# Changing a nanobody against an HTH LuxR-type domain protein

The starting design was a nanobody (VHH) that sat against a largely helical patch of its target, an HTH LuxR-type domain-containing protein. All structures and binding outcomes here were predicted by computer, not measured. Numbering runs sequentially along each chain, without an antibody scheme.

Target: MNLKDEKILSAWEEKQSITGVHKITGYNWQQIAKVLSTYGIVANDTHEIILNLYDRGKNAKEISKITGYAETTVHAYLPRVRPAYNENISENAKRIKKYRQNK

Starting design: DVQLQASGGGSVQAGGSLRLSCVASQNIGVNNIQGWYRQVPGSQRERVALIKAEVKLYAGSVEGRFTISRDNAKNSIYLQMNNLKPEDSAVYYCRATAGRDYWGQGTQVTVSS

Modelled complex:
């Protein structure tokens, strides 16, 4: 885990919003969203919608077409590495389930 | 400025069904997030369901029992609630995020044992 990721994750624990993390760390929302997604955190409804489709096997272009979000927005909310289908779909489902339970 | 009008609440026995309606004063585009929330007095408002374009998401406690839908010609969203349980009793609010957040006035759902 690099220093940028540690700063973002620490700020997230305190602020629980992308806007709050931005205010503490100065990182832009795309950098923040990417880190949160990579470490299994679902930040908001937009993030959950995008991950729901990603977990079903849709790529960023397909998600953009389905949702109307810009492809750059979709990419920002996706993790750095796509999980392997059989095992890592379970990990994305866990992230979404945790977000729903904490809402 | 958008106004949302929720209706369709009422009293039913456990296992029963209700259909909530939420009518918007103007067209809410299909790409805007719309949804249903519920609240028991003294508790936080809980998201029950949302819809954006063809994507539908549900709270785990209602998945398989509730269905959100949209009728764009009527500027309306609906919540079909089946197999209702006493713990579903709450005020249900509709929401639309079209540039800003808009909330309906709420409709009471009461499920008796």
């Amino acid at each position: 885990m690099n220093l940028k990721d540690e700063k973002i994750l620490s700020a997230w624990e305190e602020k629980q919003s992308i806007t709050g993390v931005h205010k503490i760390t100065g990182y832009n929302w795309q950098q923040i969203a990417k880190v949160l997604s990579t470490y299994g955190i679902v930040a908001n409804d937009t993030h959950e919608i995008i991950l729901n489709l990603y977990d079903r096997g849709k790529n960023a272009k397909e998600i953009s077409k389905i949702t109307g979000y810009a492809e750059t927005t979709v990419h920002a909310y996706l993790p750095r590495v796509r999980p392997a289908y059989n095992e890592n779909i379970s990990e994305n489902a866990k992230r979404i389930k945790k977000y729903r339970q904490n809402k | 400025d958008v106004q949302l009008q929720a209706s369709g609440g009422g009293s039913v026995q456990a296992g029963g069904s209700l259909r909530l309606s939420c009518v918007a004063s103007q067209n809410i585009g299909v790409n805007n997030i719309q949804g249903w929330y519920r609240q028991v007095p003294g508790s936080q408002r809980e998201r029950v369901a949302l819809i954006k374009a063809e994507v539908k998401l549900y709270a785990g406690s209602v998945e398989g029992r509730f269905t959100i839908s949209r009728d764009n010609a009527k500027n309306s969203i609906y919540l079909q609630m089946n197999n209702l349980k006493p713990e579903d009793s709450a005020v249900y609010y509709c929401r639309a995020t079209a540039g800003r957040d808009y909330w309906g006035q709420g409709t009471q759902v009461t499920v008796s044992s």

CDR2 supplied most of the contacts, with binder L50, K52, V55 and L57 gathered around target I49, which I33 of CDR1 also touched. Binder R47 formed salt bridges with target D45 and E48, R95 with target D45, and E63 with target R100.

## Round 1: I33->L

Binder I33, which rested on target I49, became leucine. Predicted binding was far weaker, and no reliable pose emerged. The two side chains are similarly sized and hydrophobic, and the contacts did not explain the loss.

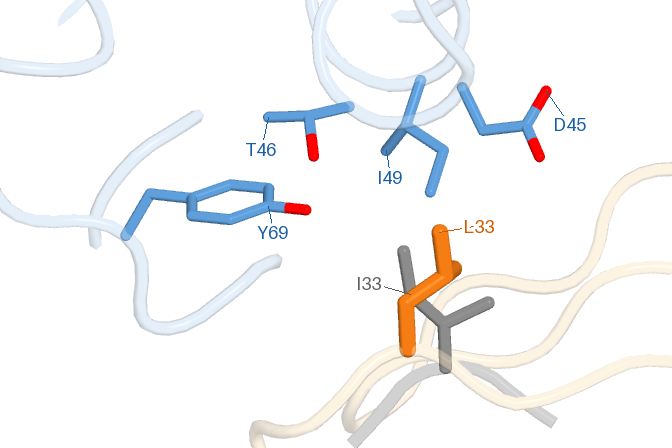
I33->L near target T46 and I49, with the old side chain gray, the new one orange and target residues blue. Here and below, any dashes link polar atoms that lie close in one sampled model; some don't hold up in repeat predictions, and the text doesn't count them.

## Round 2: K52->S and L57->S

Both CDR2 residues became serine. K52 had touched target I49, T67 and Y69 and hydrogen-bonded to the T67 backbone, while L57 had lain against target E48, I49 and N52. The variant was predicted to bind much worse, with no dependable placement. Lost packing was a plausible cause, but neither change could be singled out.

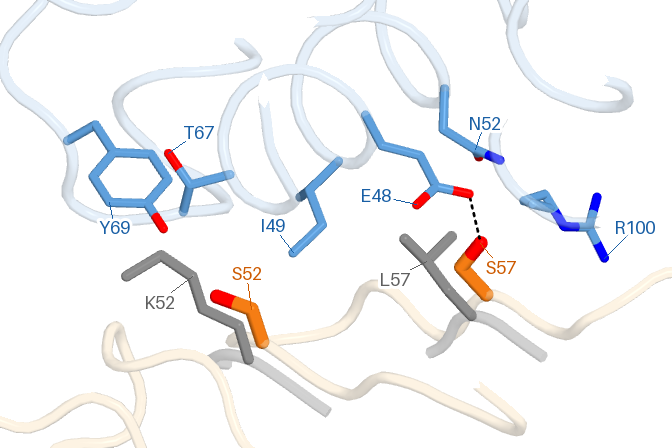
K52->S and L57->S with target E48, I49, N52, T67 and Y69.

## Round 3: A53->W

Tryptophan replaced A53 in CDR2, which only grazed target I66. This was computed to be strongly unfavorable, leaving the pose uncertain. There was probably too little room for so large a ring.

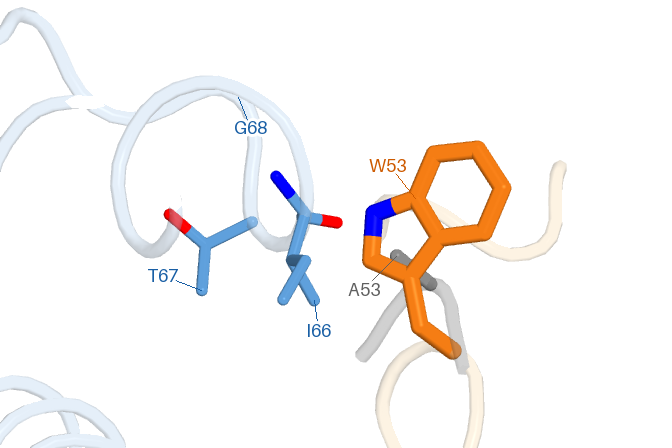
A53->W beside target I66, T67 and G68.

## Round 4: I33->K

Binder I33, the CDR1 contact with target I49, became lysine. The design was expected to be a stronger binder and became the current lead.

K33 still touched target I49. Binder A53 now packed against target I66, V55 reached target N52, and E54 gained a salt bridge with target R56. Binder R47 also lost a like-charge approach to target R100. Lysine may have suited this spot, where leucine had not, by offering a flexible hydrocarbon stem for I49 and a positive tip near the target's acidic D45.

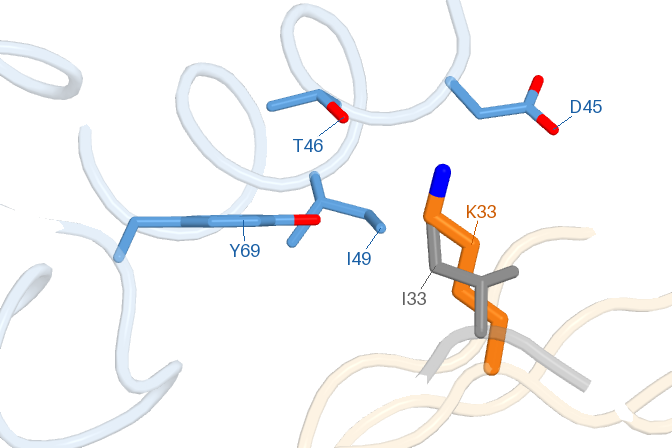
I33->K with target D45, T46, I49 and Y69.

## Round 5: N31->Q and E54->K

Binder N31 in CDR1, which brushed target I66, T67 and G68, became glutamine. E54, which touched target L53 and I66 and paired with R56, became lysine. Predicted binding was much weaker, with no trustworthy pose. Putting a positive charge beside target R56 was a likely cause, although the round did not separate the changes.

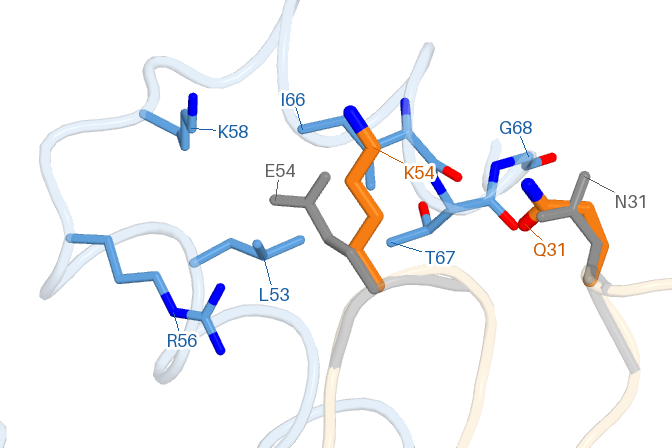
N31->Q and E54->K, overlaid on the earlier pose, with target L53, R56, I66 and T67.

## Round 6: Y58->D

Aspartate replaced Y58, a CDR2 residue with no consistent target contact. The variant was predicted to bind far worse and could not be placed reliably. Contacts offered no explanation, though the ring may have supported the nanobody's own structure.

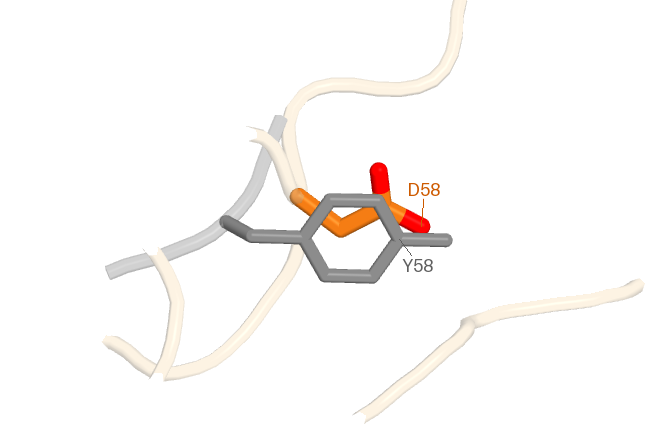
Y58->D overlaid on the earlier pose, with no target residue near enough to show.

## Round 7: L57->Q

Binder L57, now lying against target E48 and N52, became glutamine. The change was computed to be highly unfavorable, and no clear pose resulted. Although both target residues are polar, leucine probably fitted against their carbon atoms better than a flexible amide could.

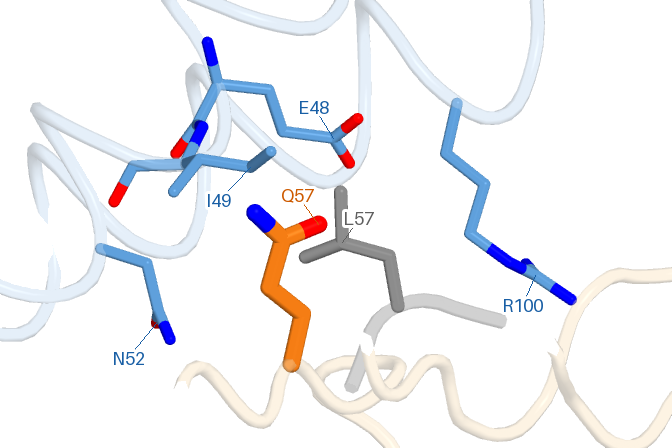
L57->Q near target E48, I49 and N52.

## Round 8: A53->I and V55->F

Two CDR2 residues were enlarged: A53, against target I66, and V55, among target I49, N52 and L53. The result was expected to be a much weaker binder and lacked a convincing pose. Either change could have crowded the interface.

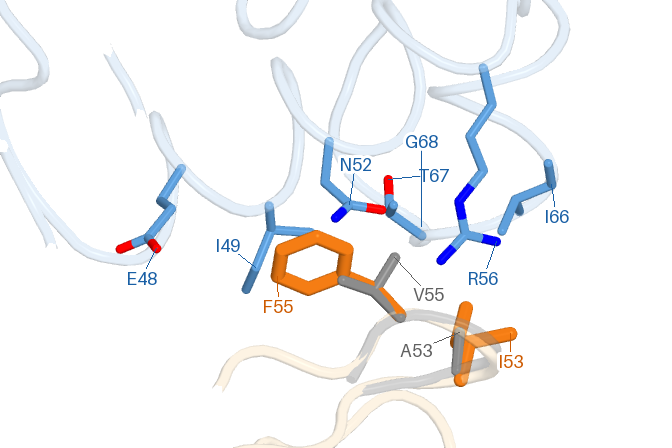
A53->I and V55->F, overlaid on the earlier pose, with target I49, N52 and I66.

## Round 9: V55->Y

Tyrosine replaced binder V55 in its niche among target I49, N52 and L53. Predicted binding fell sharply, and the placement became uncertain. A space that suited valine was probably too tight for an aromatic ring.

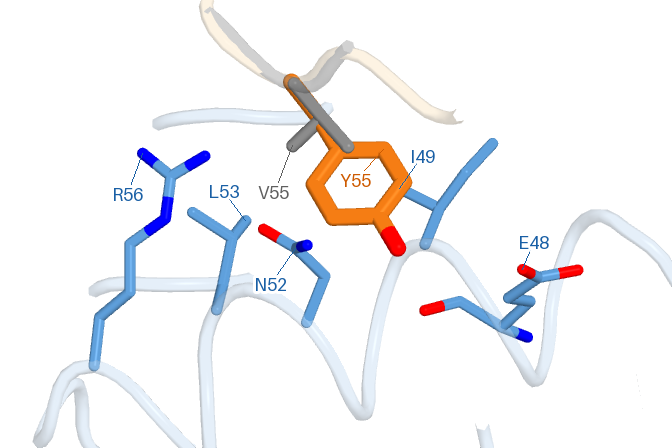
V55->Y, overlaid on the earlier pose, with target I49, N52 and L53.

## Round 10: L57->Y

Binder L57, in contact with target E48 and N52, became tyrosine. This variant was predicted to bind much worse, without a credible pose. Together with the glutamine result, that suggested a preference for leucine's compact, nonpolar shape.

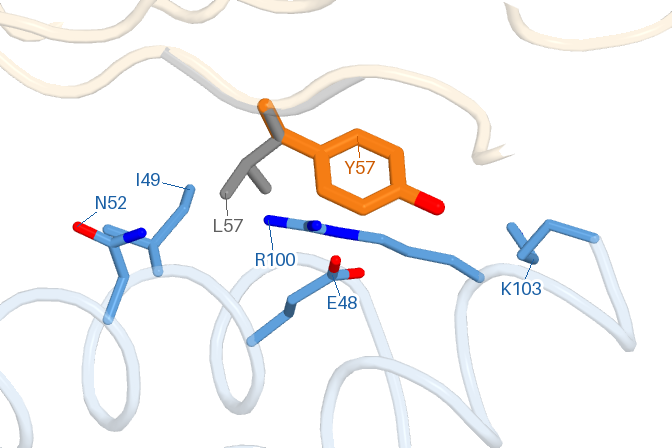
L57->Y, overlaid on the earlier pose, with target E48, I49 and N52.

## Round 11: A53->T

Threonine replaced binder A53, which packed against target I66. Predicted binding was essentially unchanged, and the current lead was kept.

T53 hydrogen-bonded to the backbone of target I66, and K33 to target T46, but binder E54 lost its salt bridge with target R56. These effects may have cancelled. Unlike tryptophan, threonine was apparently small enough to fit.

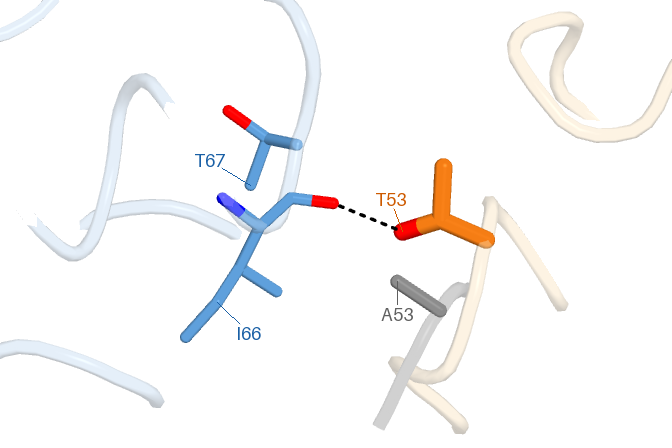
A53->T beside target I66 and T67.

## Round 12: E54->Y

Binder E54, which touched target L53 and I66 and paired with R56, became tyrosine. The change was computed to be very unfavorable and gave no reliable pose. Tyrosine removed the negative charge and added bulk. Since round 11 had lost the salt bridge without an overall penalty, poor fit may also have mattered.

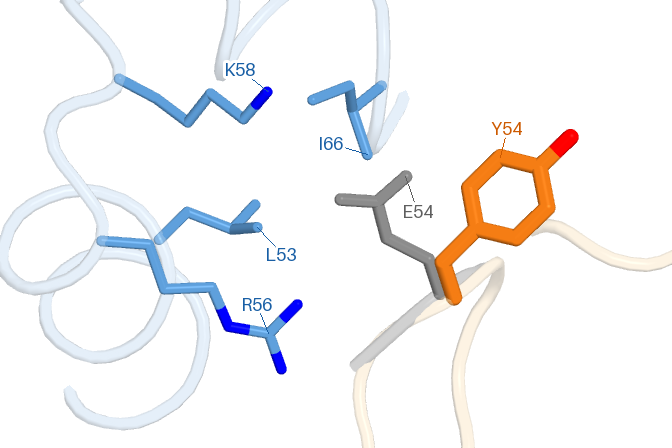
E54->Y, overlaid on the earlier pose, with target L53, R56 and I66.

## Round 13: K52->S and A98->V

Serine replaced binder K52, which touched target I49, T67 and Y69 and hydrogen-bonded to the T67 backbone. Valine replaced A98 in CDR3, which had no lasting target contact. The pair was predicted to bind better and was carried forward into the current lead.

S52 only grazed target I49, and V98 made no persistent contact. Binder K33, however, now packed against target T46 and hydrogen-bonded to it. Removing a neighboring lysine may have let K33 settle, but neither change could be credited alone. The result pointed to L57->S as the likelier problem in round 2, although that design still carried I33.

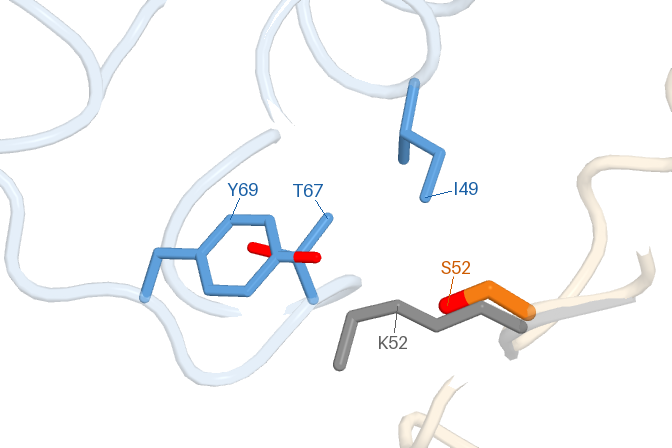
K52->S with target I49, T67 and Y69.

## Round 14: L50->F and L57->F

Two CDR2 leucines became phenylalanine: L50, against target D45 and I49, and L57, against target E48 and N52. The variant was expected to be a far weaker binder, and its pose was unresolved. The rings may have been too bulky for this helix face, though their separate effects were unknown.

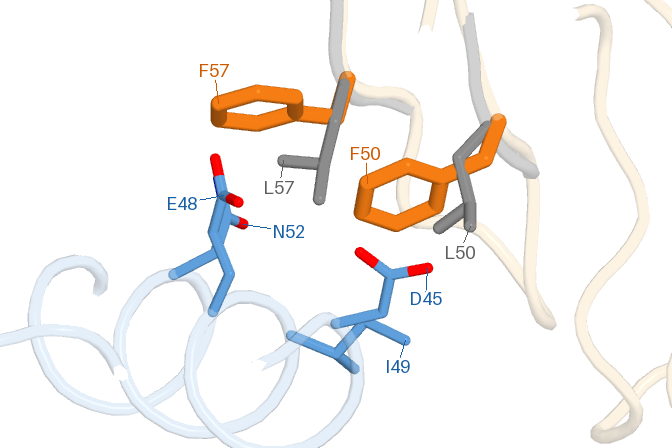
L50->F and L57->F, overlaid on the earlier pose, with target D45, E48, I49 and N52.

## Round 15: V55->F

Phenylalanine alone replaced binder V55, which touched target I49, N52 and L53. Predicted binding was much weaker, with no dependable pose. As with tyrosine, ring size was the likely obstacle. This change might have been enough to account for round 8, leaving A53->I unjudged.

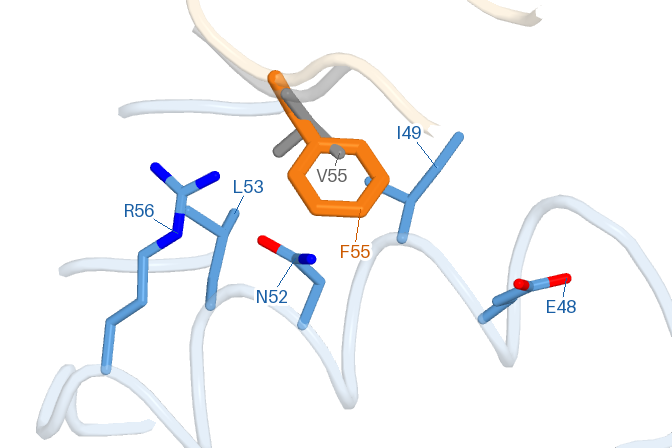
V55->F, overlaid on the earlier pose, with target I49, N52 and L53.

## Round 16: N31->Q

Binder N31, which by now packed against target T67 and hydrogen-bonded to its backbone, became glutamine. The design was predicted to bind better and became the current lead.

Q31 still touched target T67, but its hydrogen bonds went to the backbone of target K65 and I66. The extra methylene probably let the amide reach those groups. This made E54->K the likelier cause of the loss in round 5, though the lead had changed since then.

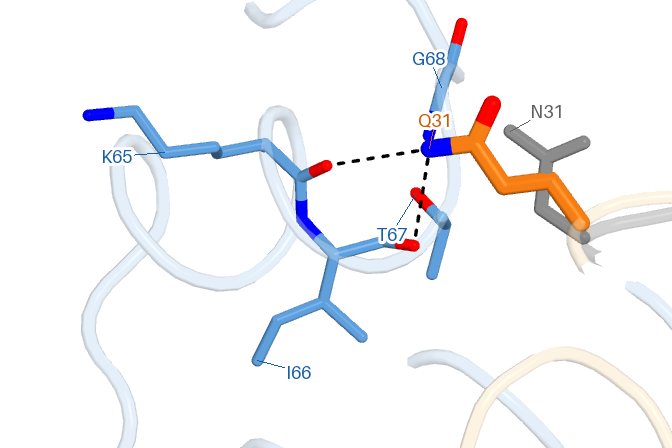
N31->Q with target K65, I66, T67 and G68.

## The final design

The best design carried N31->Q, I33->K, K52->S and A98->V. It was predicted to bind far better than the start, and its interface was modelled with confidence.

Final design: DVQLQASGGGSVQAGGSLRLSCVASQNIGVQNKQGWYRQVPGSQRERVALISAEVKLYAGSVEGRFTISRDNAKNSIYLQMNNLKPEDSAVYYCRATVGRDYWGQGTQVTVSS

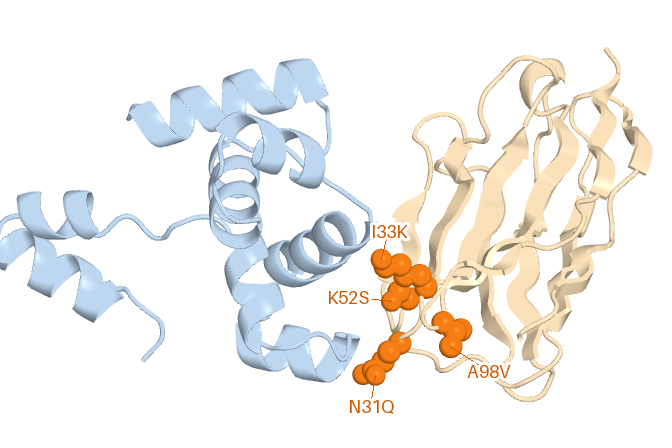
The final complex, with the target pale blue, the binder pale orange and the changed side chains as orange spheres.

## What this target wants from a binder

The predictions favor modest aliphatic side chains on the helix around target I49: binder L50 against D45 and I49, V55 among I49, N52 and L53, and L57 against E48 and N52. Binder position 53, beside target I66, appears to need a small residue such as alanine or threonine.

Around that core, they favor lysine at binder position 33, reaching target D45, T46 and I49, and glutamine at 31, bonding to the backbone of target K65 and I66. Binder E54 complements target R56, while R47 and R95, never varied, pair with the target's acidic D45, and R47 also with E48. Binder S52 and V98 were favored as a pair.

The predictions argue against aromatic rings at binder positions 53, 54, 55 and 57, a polar replacement for L57, leucine at 33, and probably a positive charge at 54. They also favor keeping binder Y58, even though it made no consistent contact with the target.